# A minibinder interface on flagellar protein FlbD

The starting design was a helical minibinder of 90 residues, modelled against flagellar protein FlbD.

Starting design: SNFAPGSLLGMAARASGDAALVEELRKDLRELVDLAFEAMTASPKEKRRIARKLNRYERKFKRIKRRDPGLRPFAVNNLLMVEAVRELMQ

Target sequence, possibly a single domain of FlbD: MLPAHFIALMITLTHFNNRSFLLNPFLIEQVESLPDTTITLTNGKKLIVKESPEEVGRIMTAFLNKITLISGLAAEEGVHRCSKAEQ

Here is the predicted structure of the unmutated complex.
Amino acid sequence: MLPAHFIALMITLTHFNNRSFLLNPFLIEQVESLPDTTITLTNGKKLIVKESPEEVGRIMTAFLNKITLISGLAAEEGVHRCSKAEQ
Amino acid sequence: SNFAPGSLLGMAARASGDAALVEELRKDLRELVDLAFEAMTASPKEKRRIARKLNRYERKFKRIKRRDPGLRPFAVNNLLMVEAVRELMQ
């Protein structure tokens, strides 16, 4: 089984053959309509997905918001640690 | 190019102003995903090799997280992947 941290770092997309798959959005190089939605990964692999480019954009935005929130908590944790040192 | 118009990550790269560093983080992430799959069946010798790579990556991503606010979410993503690979080796 994949660890929870690994799964939390993924979005779910639907391949043209109707099978779902997991992908970390930071590995996406390009998203194009050609005319189907084509995702080019950083290793050059191309995937055709059923989601529209607009839907992929919404999914990626939700992912970035989640990671940004986690990033802010990590920075806040550093400040929080300093405050606890005085207690 | 490393990013296309309309790409969420293209927007982040423009904010950081360092497209080469973004590409470097992507290459590192790709290796981390490969290491996760290797870790699932790793021998003790392979685990030690992977652990050394993870330590180097952790130091690199912590530095980027501190120094490059625009890339902080990407650096955190990669740090979480480091932890995921460590969990697979336990």
């Amino acid at each position: 089984m994949l660890p929870a941290h690994f799964i939390a770092l993924m979005i779910t997309l639907t391949h043209f053959n109707n099978r779902s798959f997991l992908l970390n959005p930071f590995l996406i190089e390009q998203v194009e309509s050609l005319p189907d939605t084509t995702i080019t990964l950083t290793n050059g692999k191309k995937l055709i997905v059923k989601e529209s480019p607009e839907e992929v954009g919404r999914i990626m935005t939700a992912f970035l918001n989640k990671i940004t929130l986690i990033s802010g908590l990590a920075a806040e944790e550093g400040v929080h640690r300093c405050s606890k040192a005085e207690q | 190019s490393n990013f296309a118009p309309g790409s969420l990550l293209g927007m982040a790269a423009r904010a950081s102003g360092d497209a080469a560093l973004v590409e470097e983080l992507r290459k590192d992430l790709r290796e981390l995903v490969d290491l996760a799959f290797e870790a699932m069946t790793a021998s003790p010798k392979e685990k030690r090799r992977i652990a050394r790579k993870l330590n180097r990556y952790e130091r690199k991503f912590k530095r980027i997280k501190r120094r490059d606010p625009g890339l902080r979410p990407f650096a955190v993503n990669n740090l979480l992947m480091v932890e995921a690979v460590r969990e697979l080796m336990q």

Helix 4 of the binder supplied much of the interface. Its early turns lay against target Phe26, Thr68 and Ser71, and its later turns against target Pro3, His5, Phe6 and Leu9. Binder helix 1 met target Met60 and Leu64, while helix 2 reached target Phe26, Leu27, Glu29 and Thr42.

All structures and outcomes here came from computation, and none from experiment. Each candidate was made from the running best, initially the starting design, and ranked against it.

## Helix 4 and the Thr42 loop of the target

F74L replaced a binder phenylalanine that rested against target Phe26. As long as F74L was included, the binder was predicted to outbind the running best, and the edit was carried forward. Leu74 still met Phe26, although binder Arg26 lost its salt bridge to target Glu29. A smaller aliphatic side chain may have fitted beside the ring more easily.

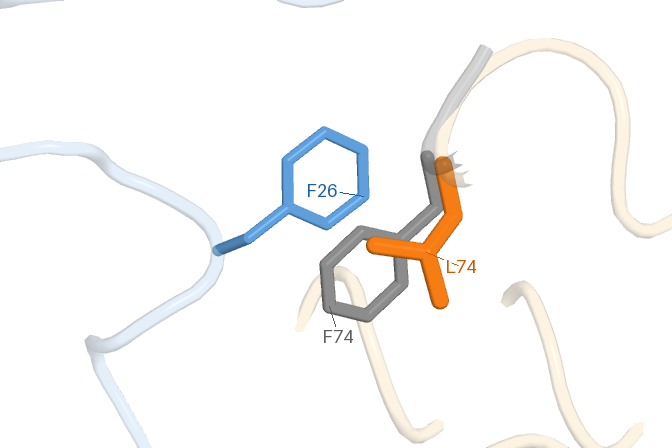
F74L beside target Phe26, with the old side chain in gray, the new one in orange and the target in blue. Dashes in these pictures mark polar contacts in a single prediction; some don't hold up in repeat predictions, and the text doesn't count them.

E87Y changed a binder glutamate that touched target Pro3 and hydrogen-bonded to target His5. The edit was flagged for a predicted loss of affinity and was dropped. Tyr87 kept only Pro3, and binder Ala84 also parted from His5. The bulky ring probably could not reproduce the carboxylate's fit against the histidine.

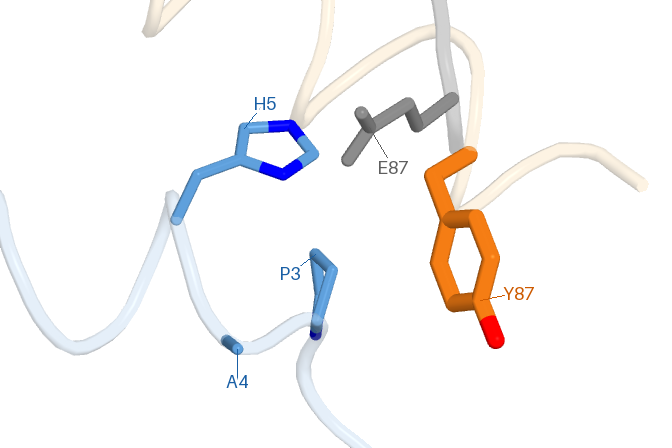
E87Y with target Pro3, Ala4 and His5.

R30E reversed the charge of binder Arg30, which had bonded to target Thr42 at the start but had no stable partner in the running best. When assessed against the target, the variant was predicted to bind more strongly, and it became the running best. Glu30 hydrogen-bonded to Thr42, and binder Ala4 settled against target Glu29. The shorter side chain may have been better placed to meet the threonine hydroxyl.

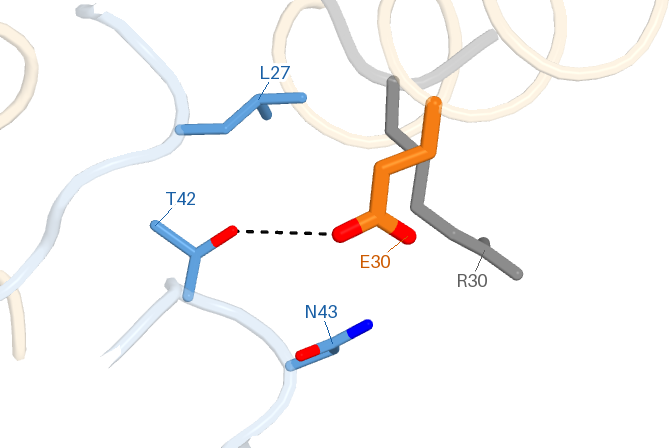
R30E with target Leu27, Thr42 and Asn43.

## The binder's N-terminal segment and the face of helix 4

N2G/A4I/L8Y/E87D altered binder Asn2 and Ala4, both near target Glu29; Leu8, seated among target Pro25, Phe26, Phe63 and Leu64; and Glu87, at target Pro3 and His5. With these edits in place, predicted binding fell sharply, and none was kept. The binder shifted, Tyr8 retained only Phe26 and Leu64, and Ile4 left Glu29, though Asp87 still bonded to His5. Tyrosine may have been too large for the leucine's site, but its effect was not isolated.

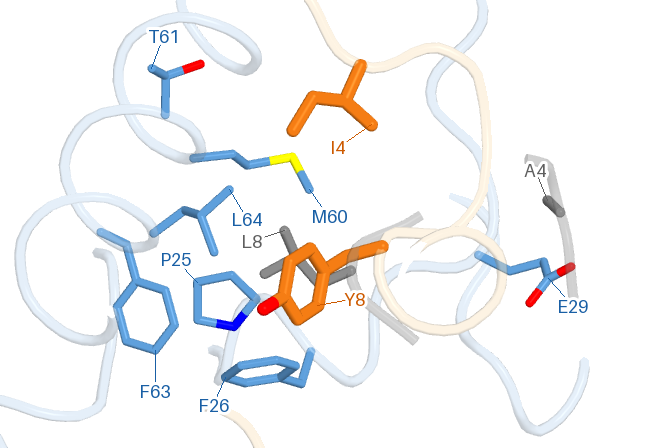
L8Y and A4I with target Pro25, Phe26, Glu29, Phe63 and Leu64.

L80I moved the branch point of a binder side chain lying against target His5 and Leu9. With L80I included, the binder was expected to track the running best closely, so Leu80 stayed. Ile80 kept both partners and added target Ile70, suggesting that either shape of hydrophobic side chain could serve here.

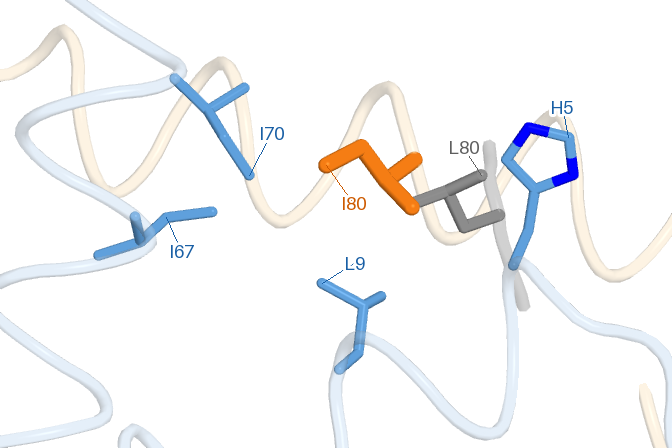
L80I with target His5, Leu9, Ile67 and Ile70.

L8M/R26N/R72Q/V76F changed binder Leu8 in its hydrophobic site, Arg26 at target Thr42, and Arg72 and Val76 at target Ser71. The set was flagged for a large predicted loss of affinity and was discarded. Met8 added target Met60, Asn26 hydrogen-bonded to Thr42, and Phe76 reached target Ile67 and Ile70, while Gln72 only grazed Ser71. These mostly richer contacts did not explain the loss.

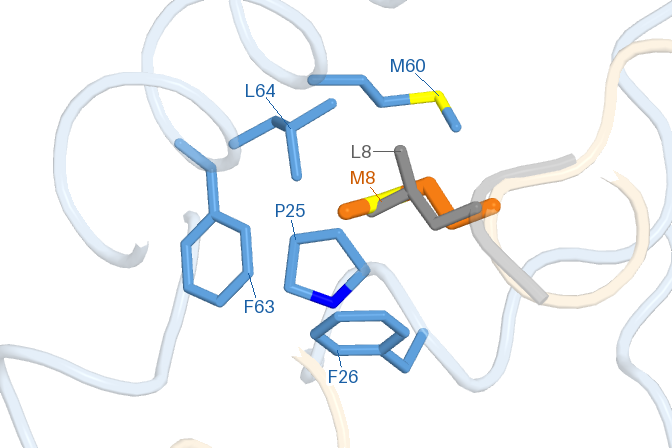
L8M with target Pro25, Phe26, Met60, Phe63 and Leu64.

S7V replaced a serine in the binder's opening loop that sat against target Glu29. The variant was predicted to bind much less strongly than the running best, and Ser7 stayed. Val7 found no lasting partner, binder Ala4 left Glu29, and binder Leu8 left target Phe63, while binder Phe3 and Pro5 made new contacts. A branched, nonpolar residue apparently rearranged a loop that suited a small, polar one.

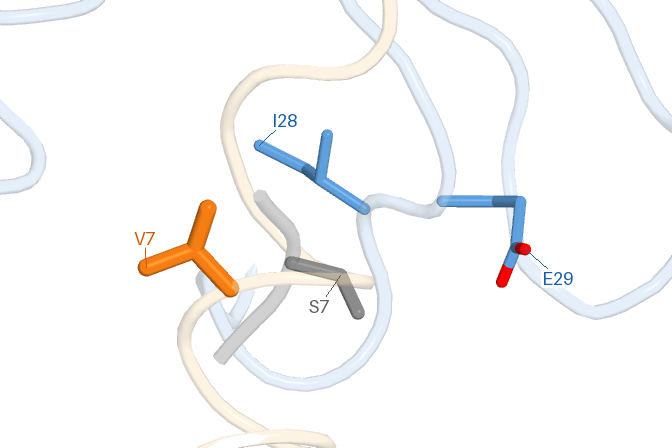
S7V with target Ile28 and Glu29.

A4S/N77Y/E87R/M89L involved binder Ala4 at target Glu29, Glu87 at target Pro3 and His5, Met89 outside the interface, and Asn77, which hydrogen-bonded to target Asn24 beside Leu9 and Phe26. With the set in place, computed binding fell steeply, and it was dropped. Ser4 bonded to Glu29, and Tyr77 kept the Asn24 bond while spreading to target Phe63 and Ile67. Arg87 lost the bond to His5, and binder Glu30 lost its bond to target Thr42. Crowding at position 77 or charge reversal at 87 could have contributed.

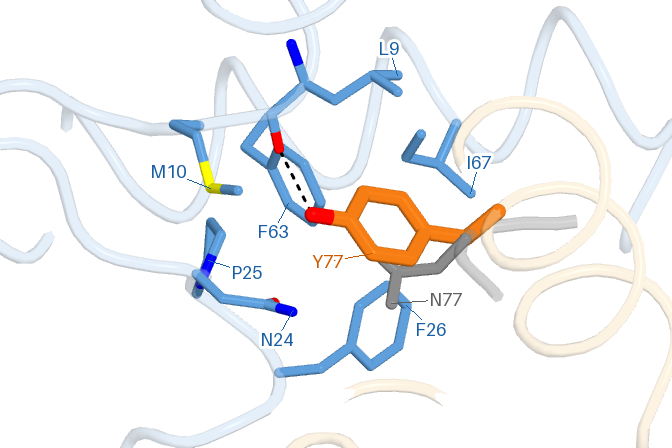
N77Y with target Leu9, Asn24, Phe26, Phe63 and Ile67.

L8V/L9V/L80G/L88F replaced binder Leu8 and Leu9, which shared target Phe26, along with binder Leu80 at target His5 and Leu9, and binder Leu88 at target Pro3. As long as these edits were included, the binder was predicted to fall far short of the running best, so none went forward. Val8 lost target Pro25 and Phe63, and Val9 and Gly80 scarcely reached their partners. Thinner hydrophobic packing probably outweighed the new contacts made by binder Phe88 and Arg26.

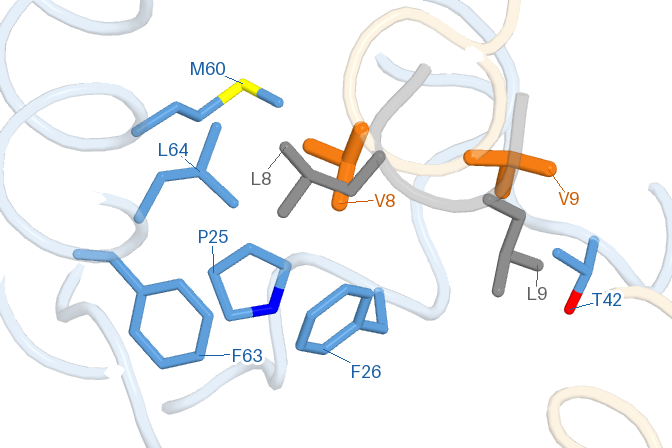
L8V and L9V with target Pro25, Phe26, Phe63 and Leu64.

## Around target Phe6 and Phe26

L88A shortened the binder leucine next to target Pro3. It was flagged for a predicted gain in affinity and was carried forward. Ala88 still touched Pro3, and binder Ala36 and Phe37 now met target Phe6. Removing bulk at the end of helix 4 may have let helix 2 draw closer to the target.

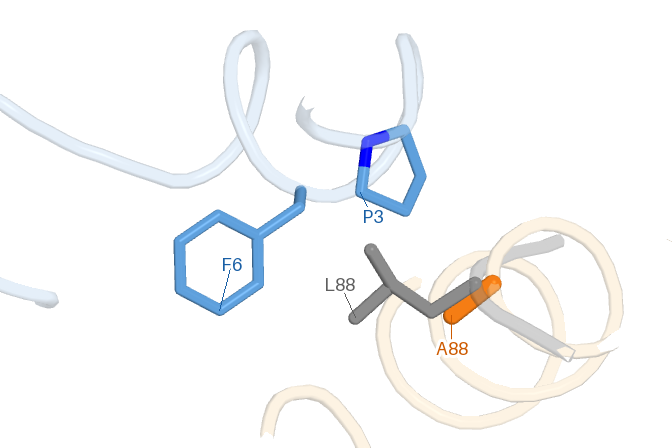
L88A with target Pro3 and Phe6.

L9Y put a phenol ring in place of binder Leu9, which leaned on target Phe26. The variant was predicted to bind far less strongly than the running best and was set aside. It could not be placed reliably on the target, so there were no contacts from which to infer a cause.

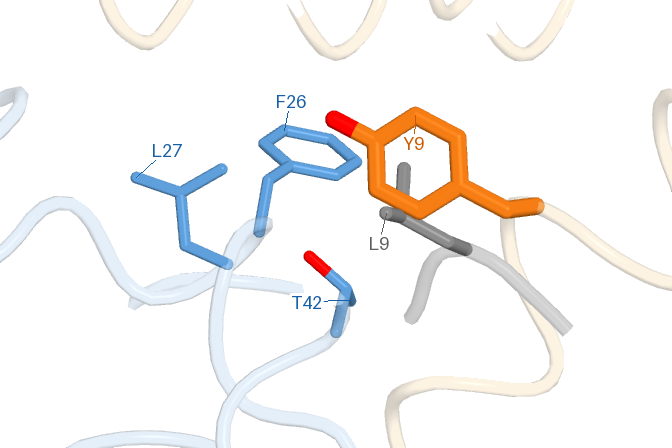
L9Y with target Phe26, Leu27 and Thr42.

V33I/A36V/Y57K/R72K enlarged binder Val33 and Ala36, both at target Phe6, and changed binder Tyr57, away from the interface, and Arg72, at target Ser71. With these edits in place, predicted binding rose, and all were kept. Ile33 added target Met10 and Val36 added target Pro3, while Lys72 stayed at Ser71 and Lys57 had no target partner. Fuller packing around Phe6 was a plausible reason, although no edit was tested alone.

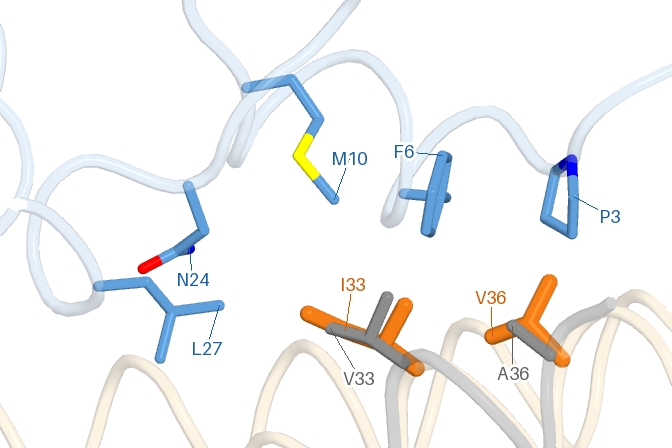
V33I and A36V with target Pro3, Phe6 and Met10.

L9F exchanged binder Leu9, still against target Phe26, for phenylalanine. With L9F included, the binder was expected to underperform the running best by a wide margin, and leucine stayed. Phe9 met Phe26, but binder Ala4 lost its backbone hydrogen bond to target Glu29, and binder Ile33 lost target Met10. Together with the tyrosine result, this suggested too little room for an aromatic ring.

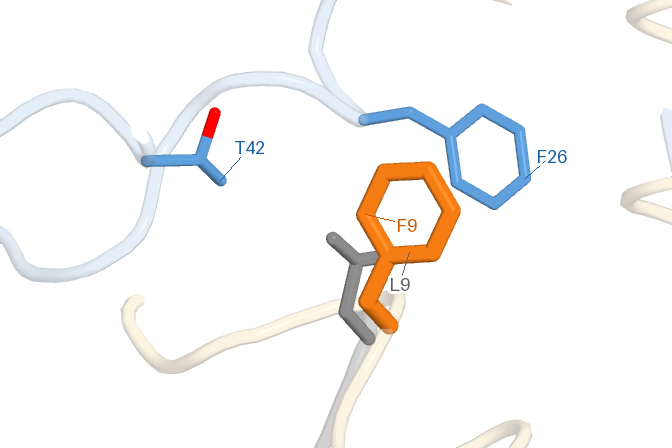
L9F with target Phe26 and Thr42.

L9R brought a positive charge to the same binder position beside target Phe26. It was flagged for a predicted affinity loss and was not kept. Arg9 gave up Phe26 for a salt bridge with target Glu29, which binder Ala4 again released. The new ion pair apparently did not repay the lost hydrophobic contact and backbone bond.

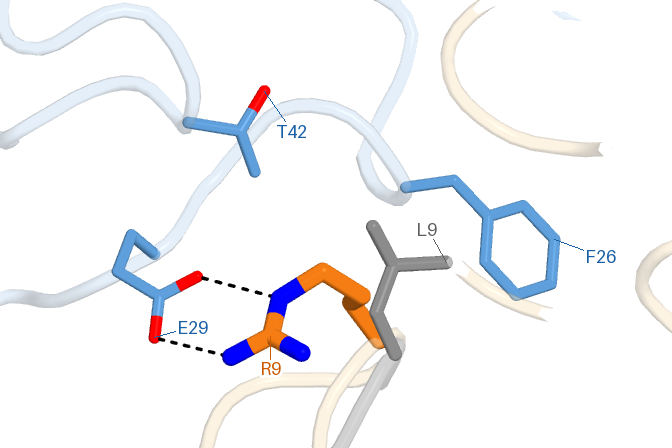
L9R with target Phe26, Glu29 and Thr42.

## The target-facing sides of helices 2 and 4

V76L lengthened a binder side chain that touched target Ile67 and Ser71. The variant was predicted to bind about as strongly as the running best, so Val76 remained. Leu76 also reached target Ile70, and binder Pro73 met target Thr68, but binder Lys72 left Ser71. The gains and the loss may have roughly cancelled.

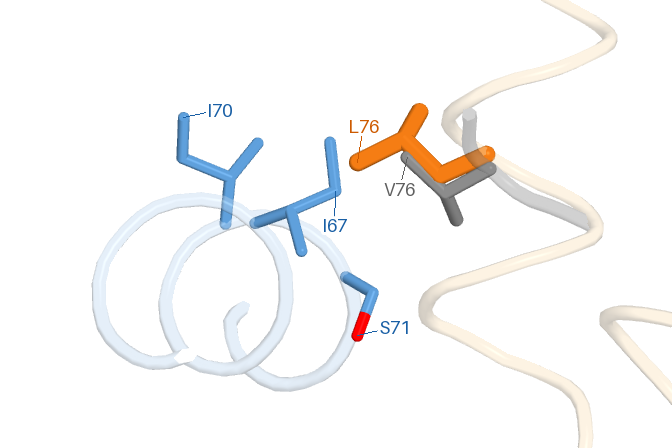
V76L with target Ile67, Ile70 and Ser71.

R26D reversed the charge of binder Arg26, which lay against target Thr42. With R26D in place, modelled binding stayed about level, and the running best was unchanged. Asp26 kept the contact and added a hydrogen bond to Thr42. Such a bond may bring little when it merely replaces bonds to water.

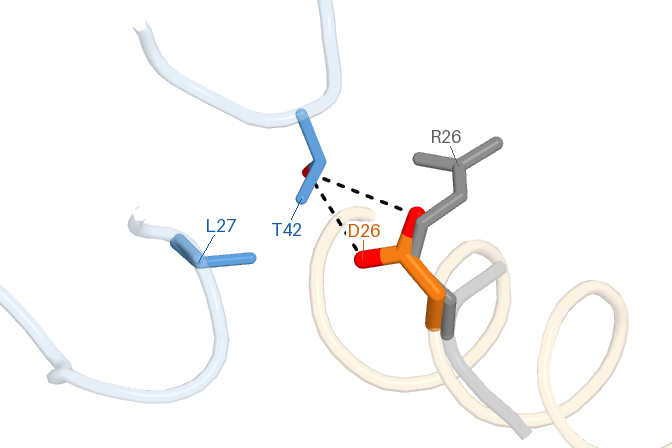
R26D with target Leu27 and Thr42.

I33Q placed a polar amide where binder Ile33 met target Phe6 and Met10. As long as I33Q was included, the binder was predicted to underperform the running best, and Ile33 stayed. Gln33 only brushed those residues and target Asn24 and Leu27. This largely nonpolar patch probably needed a hydrocarbon side chain to cover it.

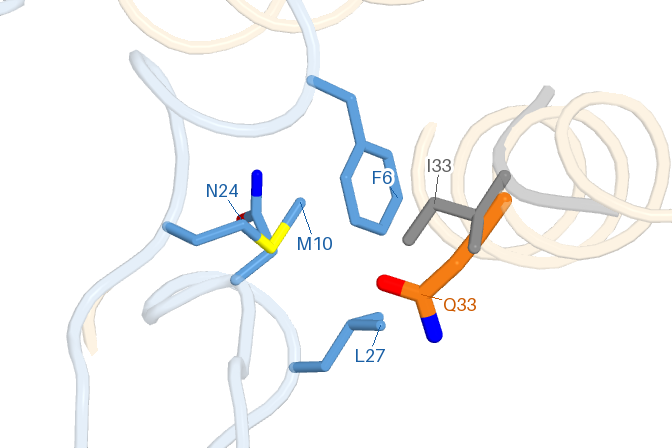
I33Q with target Phe6, Met10, Asn24 and Leu27.

L74R introduced a long, charged side chain where binder Leu74 rested on target Phe26. It was flagged for a large predicted loss of affinity and was dropped. Arg74 still touched Phe26, but binder Ala4 and Ser7 left target Glu29 as the opening loop found other partners. The likely costs were a charge in hydrophobic surroundings and the disturbed loop.

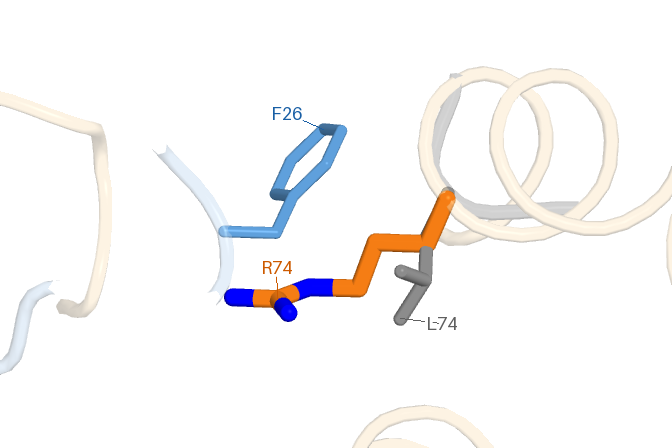
L74R with target Phe26.

## The whole interface

The overall best design carried R30E/V33I/A36V/Y57K/R72K/F74L/L88A. Its predicted binding ranked far above that of the starting design, and its interface was modelled with confidence.

Final design: SNFAPGSLLGMAARASGDAALVEELRKDLEELIDLVFEAMTASPKEKRRIARKLNRKERKFKRIKRRDPGLKPLAVNNLLMVEAVREAMQ

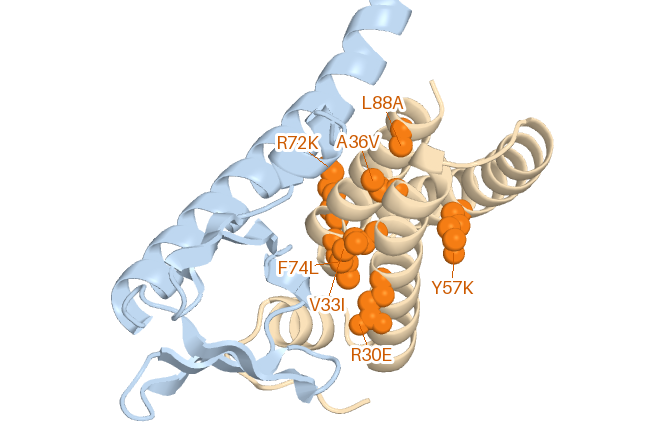
The final complex, with the target in pale blue, the binder in pale orange and the side chains that differ from the start as orange spheres.

The predictions favored aliphatic side chains around the target's Phe26 and Phe6. At Phe26 these were binder Leu8, Leu9 and Leu74, with Leu8 also reaching target Phe63 and Leu64. Leucine outranked both phenylalanine and arginine at binder positions 9 and 74, whereas position 8 was varied only alongside other edits. At Phe6, the preferred arrangement had binder Ile33 and Val36, which arrived in the same set, with a small alanine nearby at position 88. Binder positions 76 and 80 each tolerated a similar aliphatic residue.

The favored polar contacts joined binder Glu87 to target His5, binder Asn77 to target Asn24, and the binder's small loop residues Ala4 and Ser7 to target Glu29. Glutamate was preferred to arginine at binder position 30, although its bond to target Thr42 did not persist in the final model. Binder position 26 accepted either arginine or aspartate.

The predictions argued against aromatic rings or arginine at binder positions 9 and 74, valine at 7, glutamine at 33 and tyrosine at 87. Added contacts alone were a poor guide, and every candidate that pulled binder position 4 away from target Glu29 ranked lower. Overall, they favored a close aliphatic fit around both target phenylalanines, with the opening loop and the bond to target His5 left in place.